The target was a DUF4258 domain-containing protein from Candidatus Woykebacteria, possibly just one domain of it: MLNYILREIIFRNHVSDKIDIFKELGWDISFNQIKNTVNNPDLTGKTKQNQPTAITFLNQKHILRVVYEIRNDIIEVITIHISRKGRYGT

The starting binder was a 125-residue nanobody: QVQLVESGGGVVQTGDSLMLSCTVSGHTSSVEEAGWFRQTPRKQREFVAAIIYRNGEEIYGNSVKGRFTVSRDNAKNMVYLRMNSLKPEDTAVYFCAVATTVDGYAIEESDYDYWGQGTQVTVSS

A model of the two together, with the target as the first chain:
């Protein structure tokens, strides 16, 4: 979805709250890391509402998942998640 | 248990589109995520795409982003892979797989419990 010209990335206010919550849980997620995930993801995807997602691996068991939208060549990050991957008990 | 059968493979030309189908049968209520992998003779199975049953989220490998779409028809217990803008590099045996014991997301081959036997896709130049 990204073109060869870098788009401006802005953040919905909620994202800073999520960053703070993750820091309290021991995850140091920065705005630059989120931007890098959008620009150079390990995996991509879509929500059921057709919102694009970008995924990067944080470690063997966890991913950072960024939900965003594109409007008028501007990328707006809607929210972020830290999620597990794999089977139960691994 | 769960049984999977792929169909729709074949020989196509560069730039063509093709849709693969996967029939999911047996204990289908246990399935949490369905995915597509592909394999060439000398490589490990590569993750292609997945769809999460609970919320409909789709996940794609970087080599296929923007060209492939995974979808499902819950009423028919079918999973699909629509492949557009096919390249010779997409030539592989394509496998449908499902995961029943997922902790978050199933992405790697080892996260998937049940596998189909595969269908060959060959993209000529």
């Amino acid at each position: 979805m990204l073109n060869y010209i870098l788009r401006e990335i802005i953040f919905r206010n909620h994202v800073s709250d999520k960053i703070d919550i993750f820091k309290e849980l021991g995850w140091d997620i920065s705005f630059n890391q989120i931007k890098n995930t959008v620009n150079n993801p390990d995996l991509t995807g879509k929500t059921k509402q057709n919102q694009p997602t970008a995924i990067t691996f944080l470690n063997q068991k966890h991913i950072l998942r960024v939900v965003y939208e594109i409007r008028n060549d501007i990328i707006e990050v809607i929210t972020i998640h830290i999620s597990r991957k794999g089977r139960y008990g691994t | 248990q769960v049984q999977l059968v792929e169909s729709g493979g074949g020989v196509v030309q560069t730039g063509d589109s093709l849709m693969l189908s996967c029939t999911v049968s047996g204990h289908t209520s246990s399935v949490e995520e369905a995915g597509w992998f592909r394999q060439t003779p000398r490589k490990q199975r590569e993750f292609v795409a997945a769809i999460i049953y609970r919320n409909g989220e789709e996940i794609y490998g970087n080599s296929v982003k923007g060209r492939f779409t995974v979808s499902r028809d819950n009423a028919k217990n079918m999973v699909y892979l629509r492949m557009n803008s096919l390249k010779p590099e997409d030539t592989a045996v394509y496998f449908c797989a499902v995961a029943t014991t997922v902790d978050g997301y199933a992405i790697e081959e080892s996260d998937y419990d049940y596998w189909g036997q595969g269908t060959q896709v060959t993209v000529s130049s």

Residues are numbered sequentially along each chain, without an antibody numbering scheme. The site on the target included strand residues Leu43, Ile55, Phe57, Ile63 and Arg65, along with a positively charged stretch running from Arg84 through Lys85, Gly86 and Arg87 to Tyr88. The nanobody's CDR2 and nearby framework lay along the target's strand from Thr44 to Lys46, while CDR3 followed the charged stretch. All structures and effects on binding described here were computed, and none was measured. Each candidate was built on the best design so far, called the parent.

The first candidate carried Gly104Thr in CDR3, where glycine only grazed the target's Arg84. The predicted effect was strongly negative. Threonine hydrogen-bonded to the backbone of Arg84, but the binder's neighboring Tyr105 lost its own backbone bond to that residue. The loop may have needed glycine's flexibility here.

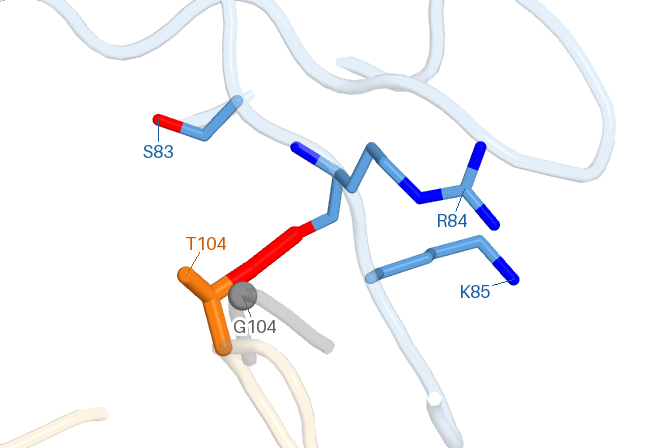
Gly104Thr beside the target's Ser83, Arg84 and Lys85, with the old residue in gray, the new one in orange and target residues in blue. Each close-up shows one of several predicted models, with close polar atoms joined by dashes; the description keeps to bonds found in a majority of the models.

Next came Ile59Met in CDR2, where isoleucine rested against the target's Leu43 and Ile55. This swap was expected to enhance affinity, and it became part of the parent. Methionine kept only the Ile55 contact. Its flexible chain may have fitted that greasy surface more comfortably, though the contacts alone did not explain the gain.

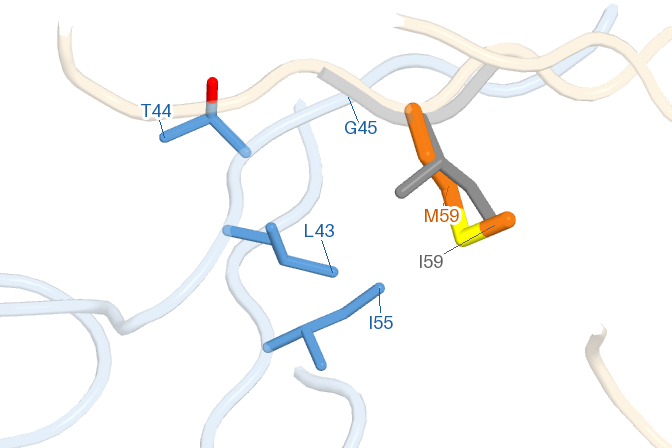
Ile59Met with the target's Leu43 and Ile55.

Asp103Gln, Tyr105Val and Ile107Val were tried together. Asp103 formed a salt bridge with the target's Arg84, lay against Tyr88 and made backbone bonds to Lys85 and Gly86. Tyr105 leaned on the target's Ile63, Arg65 and Ser83 and hydrogen-bonded to Arg65, while Ile107 touched Leu43, Phe57 and Lys85. The trio was expected to reduce affinity sharply. Gln103 retained just the Tyr88 contact, Val105 kept only backbone bonds to Arg84 and Gly86, and Val107 no longer reached Phe57. Any of these losses could have contributed.

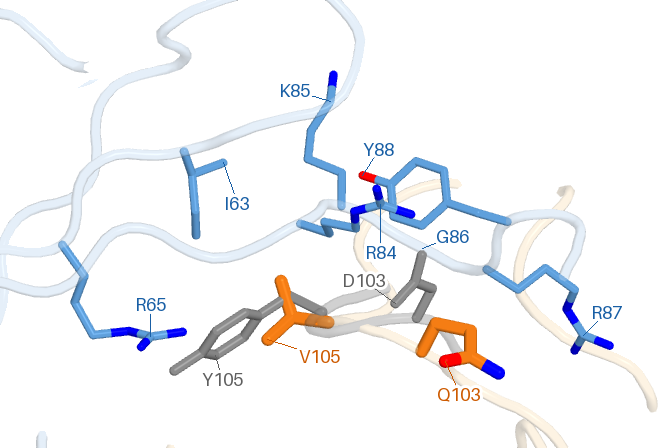
Tyr105Val and Asp103Gln with the target's Ile63, Arg65 and Arg84 through Tyr88.

Thr101Asp altered a residue whose backbone bonded to that of the target's Tyr88. Predicted affinity hardly moved, so the parent stayed. Aspartate made the same bond, which suggested that the main chain did the work at this position.

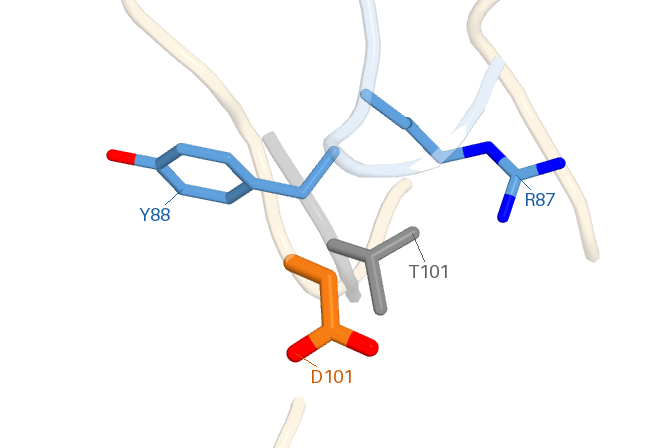
Thr101Asp near the target's Arg87 and Tyr88.

Asp103Ser then changed the partner of the target's Arg84 on its own. A large drop in affinity was predicted. Serine merely brushed the target's Gly86 and Arg87, the salt bridge disappeared, and the binder's Thr101 and Tyr105 lost backbone bonds to Tyr88 and Arg84. The aspartate's charge probably helped hold CDR3 in register.

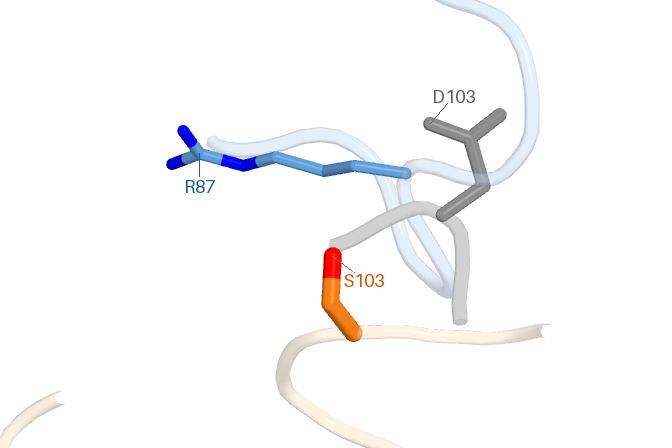
Asp103Ser near the target's Arg87, with the old binder laid onto the new pose.

In Asp111Ser, the original side chain sat against the target's Gly86. The predicted effect was heavily negative, and the complex could no longer be modelled with confidence. Such a modest contact did not explain so much damage. Perhaps the aspartate shaped the loop or complemented the positive charge nearby.

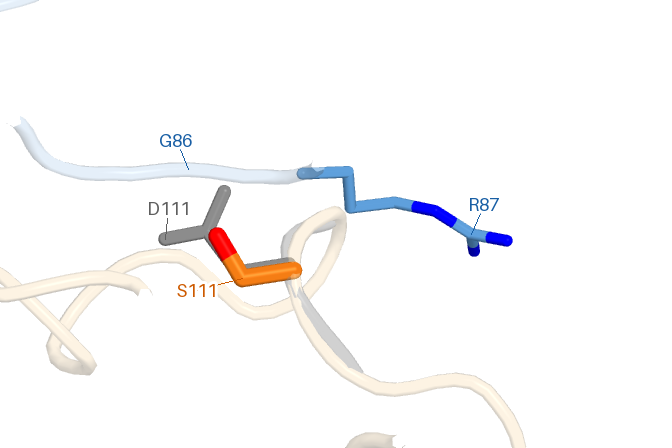
Asp111Ser by the target's Gly86 and Arg87, with the variant laid onto the parent's pose.

One position earlier, Ser110Glu replaced a residue in only glancing contact with the target's Arg87. It was expected to reduce affinity substantially. The backbone of Glu110 hydrogen-bonded to Arg87, but its side chain found no salt bridge. The reason for the penalty was unclear.

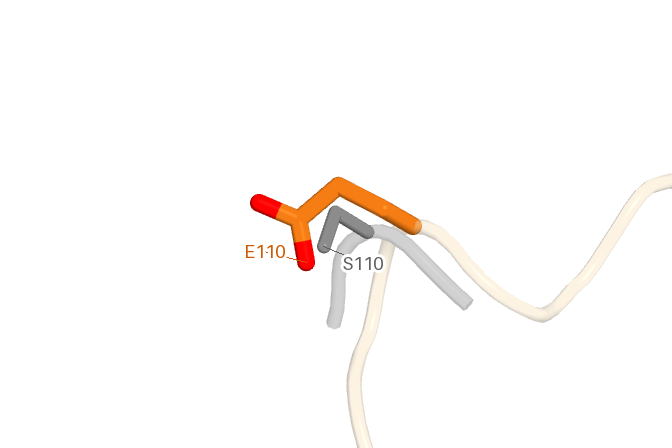
Ser110Glu, with no target residue close enough to be drawn.

Tyr105Asn exchanged the ring that lay across the target's Ile63, Arg65 and Ser83 for a short amide. Modelled affinity fell steeply, and no reliable binding arrangement emerged. Asparagine can hydrogen-bond, but it probably lacked both the reach and the broad surface of tyrosine.

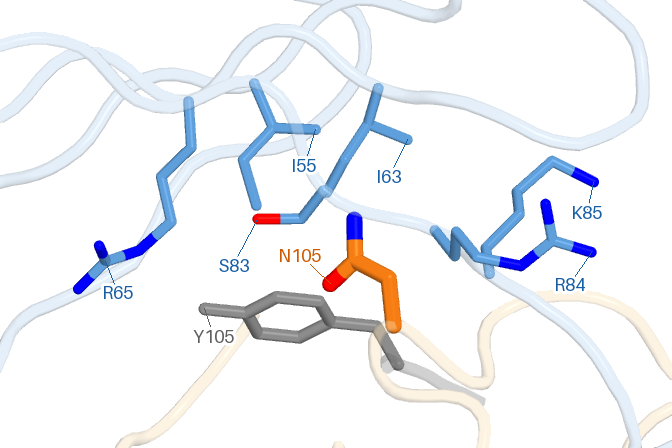
Tyr105Asn with the target's Ile63, Arg65 and Ser83, the variant laid onto the parent's pose.

The following candidate combined Gly56Asp, Thr101Ser and Glu109Pro. Of the old residues, only Thr101 had a steady contact, its backbone bond to the target's Tyr88. The predicted effect was positive, and all three swaps were carried forward. Ser101 kept that bond, Asp56 and Pro109 had no lasting target partners, and the binder's Ser110 gained a backbone hydrogen bond to Arg87. Proline might have stiffened CDR3 in a useful shape, but no single swap could be credited.

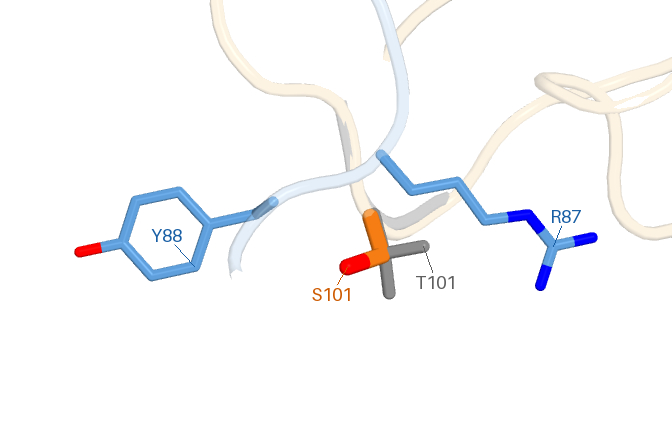
Thr101Ser alongside the target's Arg87 and Tyr88.

Asp111Tyr placed a large ring where aspartate had met the target's Gly86. Affinity was expected to be much reduced. Tyrosine spread over the target's Lys85, Gly86 and Arg87, yet the binder's Asp103 and Ser110 lost backbone bonds to Lys85 and Arg87. Bulk may have displaced the loop, and like serine before it, tyrosine removed a negative charge from beside a basic surface.

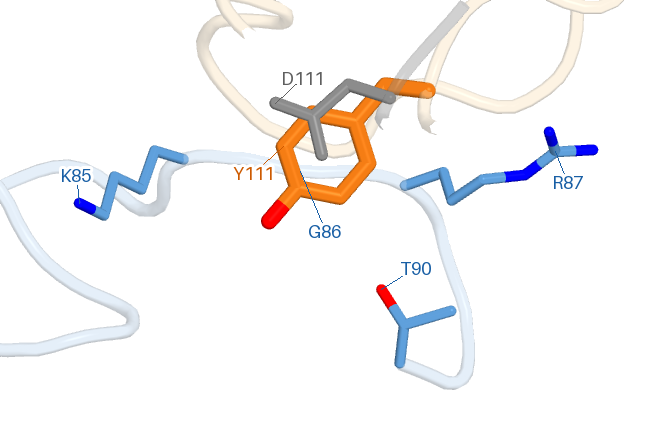
Tyrosine from the Asp111Tyr swap near the target's Lys85, Gly86 and Arg87.

Tyr112Trp enlarged a residue that scarcely reached the target's Arg87. Its predicted effect was negative. The backbone at this position now hydrogen-bonded to Arg87, but the bigger ring added no packing against the target, and the contacts offered no clear cause for the decline.

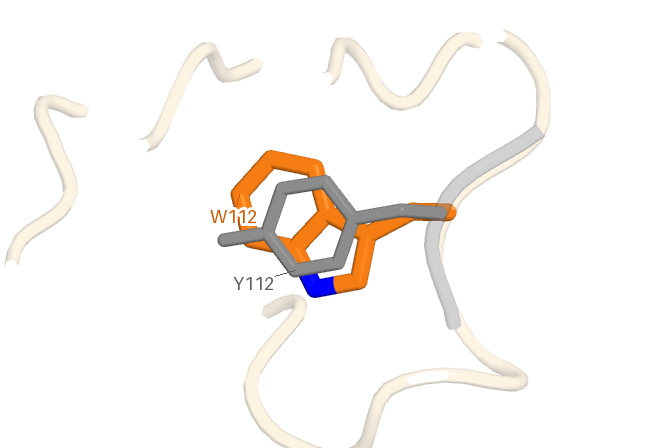
Tyr112Trp, with no target residue near enough to appear.

Tyr105Phe removed the hydroxyl from the side chain that hydrogen-bonded to the target's Arg65. This was expected to reduce affinity. Phenylalanine preserved the packing on Ile63, Arg65 and Ser83, as well as the backbone bonds, so the missing hydrogen bond was the likely cost.

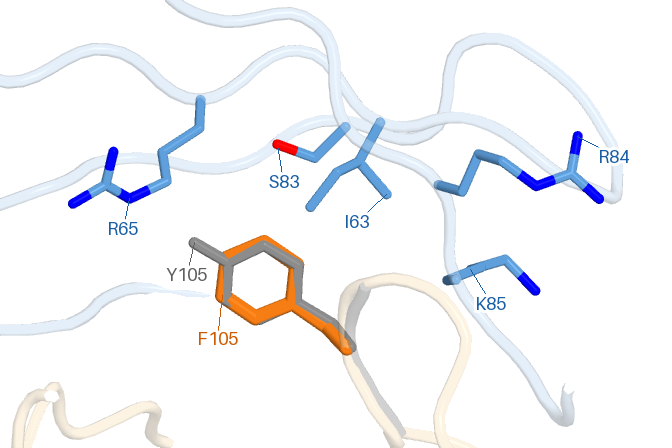
Tyr105Phe against the target's Ile63, Arg65 and Ser83.

Ser110Ala trimmed a residue whose backbone now bonded to the target's Arg87. The predicted effect was essentially neutral, and the parent was retained. Alanine only skimmed Arg87, so neither that bond nor the serine hydroxyl seemed essential. Given the glutamate result, staying small and uncharged may have mattered more.

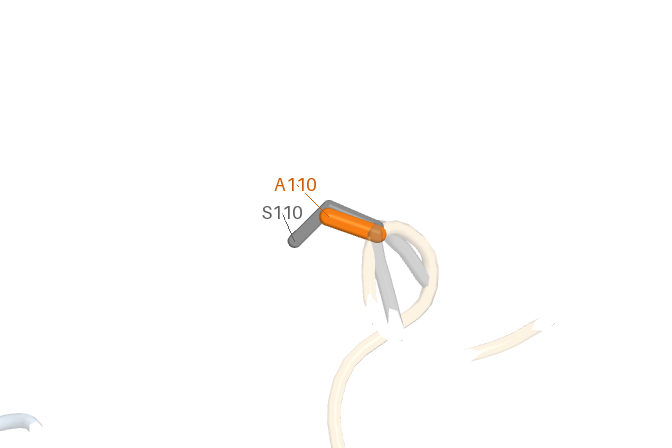
Ser110Ala, shown without target residues because none lies close enough.

Ser101Met, Asp103Trp and Tyr105Trp arrived as a set, replacing the binder's links to the target's Tyr88, Arg84 and Arg65, respectively. The predicted effect was severely negative, with no dependable placement of the nanobody. Crowding was plausible, as was the loss of the aspartate's charge and the tyrosine's hydroxyl, but these causes could not be separated.

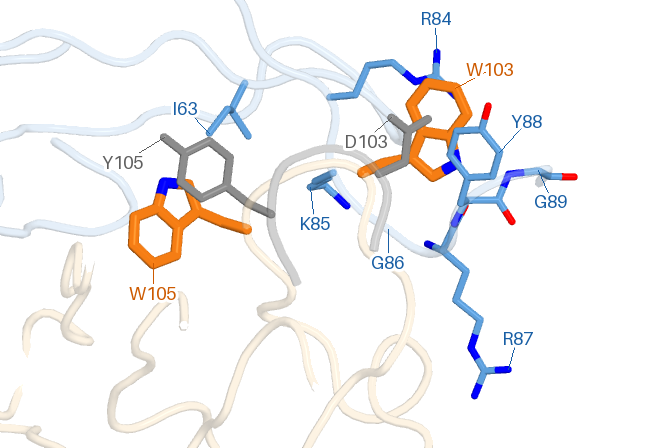
Asp103Trp and Tyr105Trp near the target's Ile63 and Arg84 through Tyr88, with the variant laid onto the parent's pose.

Another set joined Gly104Leu, Tyr105Leu and Ser110Asp. In the parent, Gly104 lightly touched the target's Arg84, Tyr105 bonded to Arg65 and covered Ile63, and the backbone of Ser110 bonded to Arg87. Together the swaps were expected to reduce affinity greatly. Again the complex was too uncertain to read. Each swap resembled an earlier unfavorable one, so the blame may have been shared.

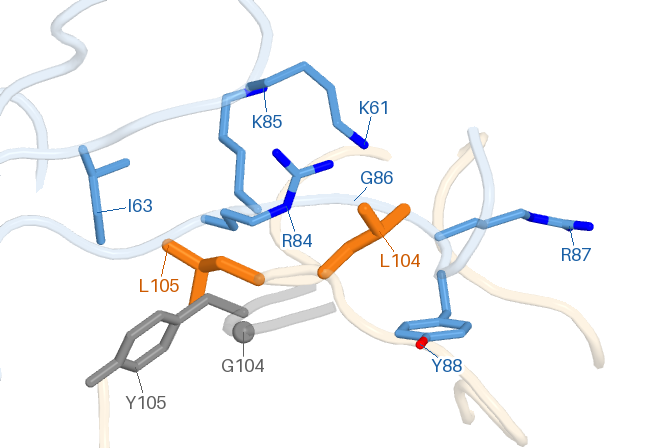
Tyr105Leu and Gly104Leu near the target's Ile63, Arg84 and Lys85, with the variant laid onto the parent's pose.

Back in CDR2, Met59Ser shortened the side chain resting on the target's Ile55. Predicted affinity dropped a long way, and no trustworthy pose remained. Both isoleucine and methionine had offered hydrophobic bulk, whereas a small polar serine probably left this patch poorly covered.

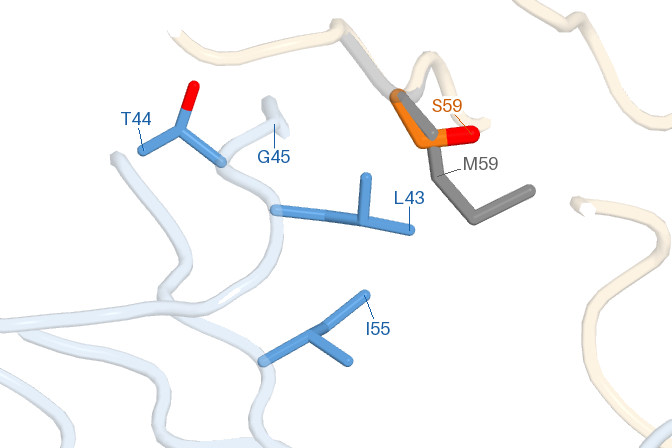
Met59Ser near the target's Leu43 and Ile55, with the variant laid onto the parent's pose.

Glu108Lys reversed the charge of a residue that formed a salt bridge with the target's Lys85. The swap was expected to enhance affinity and was adopted into the parent. Lys108 sat close to Lys85, positive beside positive, and the binder's Ser110 lost its backbone bond to Arg87. These contacts did not account for the gain, although they suggested that the original salt bridge had been dispensable.

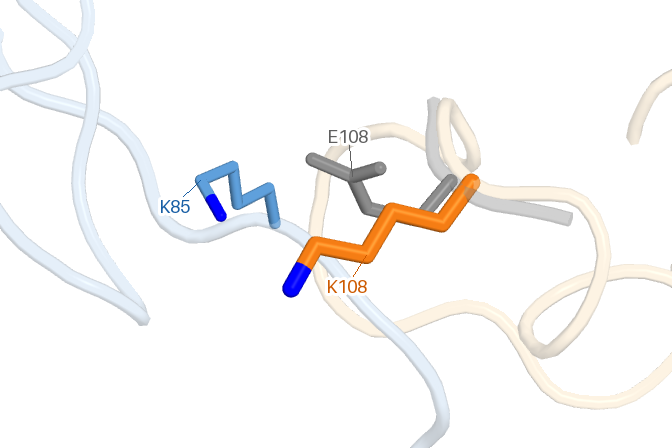
Glu108Lys next to the target's Lys85.

Tyr105Phe was then tried on this new parent, in which the tyrosine packed against the target's Ile63 and Ser83 and still hydrogen-bonded to Arg65. This time the predicted effect was strongly negative. Phenylalanine kept the packing and backbone bonds and also leaned on Arg65, but it could not make the side-chain hydrogen bond. That again pointed to the hydroxyl.

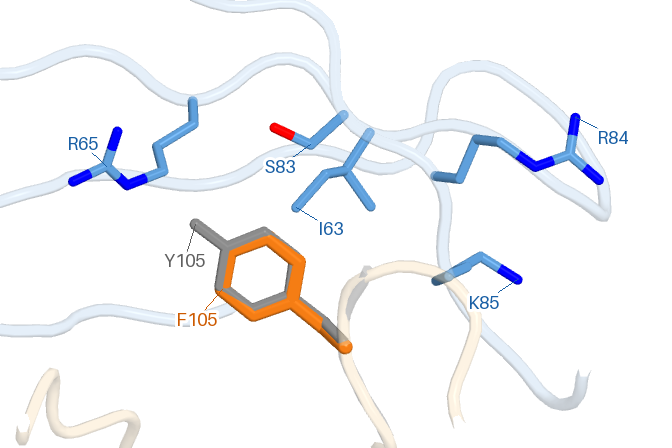
Tyr105Phe with the target's Ile63, Arg65, Ser83 and Arg84.

A further candidate combined Thr28Ile in CDR1 with two reversions, Met59Ile and Lys108Glu. Thr28 had no regular target contact, Met59 touched the target's Ile55, and Lys108 lay near Lys85. Affinity was expected to stay about the same, so the parent stood. Ile59 touched the target's Leu43 instead, Ile28 and Glu108 had no steady partners, and Ile107 lost contact with Phe57 and Lys85. Either Ile28 offset the reversions or the earlier gains depended on context.

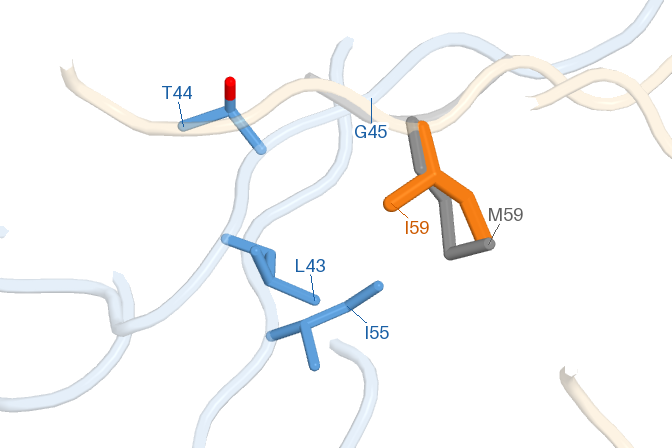
Met59Ile with the target's Leu43 and Ile55.

The best design overall carried Gly56Asp, Ile59Met, Thr101Ser, Glu108Lys and Glu109Pro. It had a confidently modelled interface and was expected to bind far better than the start. Its sequence was: QVQLVESGGGVVQTGDSLMLSCTVSGHTSSVEEAGWFRQTPRKQREFVAAIIYRNDEEMYGNSVKGRFTVSRDNAKNMVYLRMNSLKPEDTAVYFCAVATSVDGYAIKPSDYDYWGQGTQVTVSS

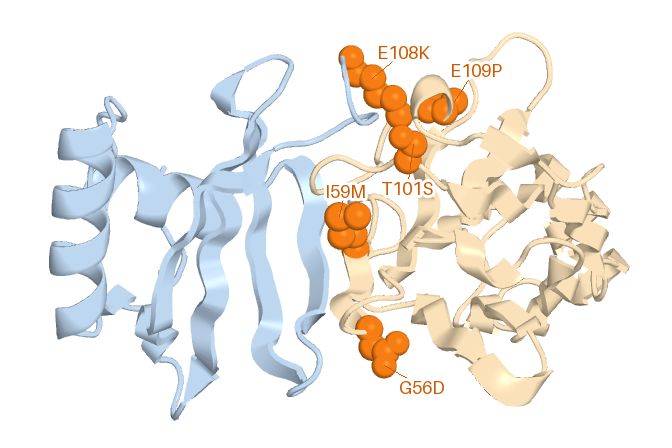
The whole final complex, with the target in pale blue, the binder in pale orange and side chains that differ from the start as orange spheres.

For this target, the predictions favored a CDR3 that kept its backbone paired with the stretch from Arg84 to Tyr88. On the binder, that meant Asp103 for the salt bridge to the target's Arg84, glycine at 104, and aspartate at 111 beside Gly86. Position 105 called for tyrosine, with a ring to cover the target's Ile63 and a hydroxyl to reach Arg65. Position 59 needed a sizeable hydrophobic side chain, such as methionine, over the Leu43 and Ile55 patch.

The best design also kept Ile107 against the target's Leu43 and Phe57, the salt bridges from Glu57 to Arg65 and Asp113 to Arg87, and backbone bonds from Glu58 and Tyr60 to the target's Lys46 and Thr44, though none of these was tested alone. Position 101 accepted threonine, serine or aspartate, 108 accepted either charge, and 110 accepted serine or alanine. The predictions argued against serine at 59, glutamate at 110, tryptophan at 112, and every replacement tried at 103, 104, 105 and 111. Negative charge was favored only in particular places on this basic surface, and extra contacts did not help when the loop's existing backbone bonds were lost.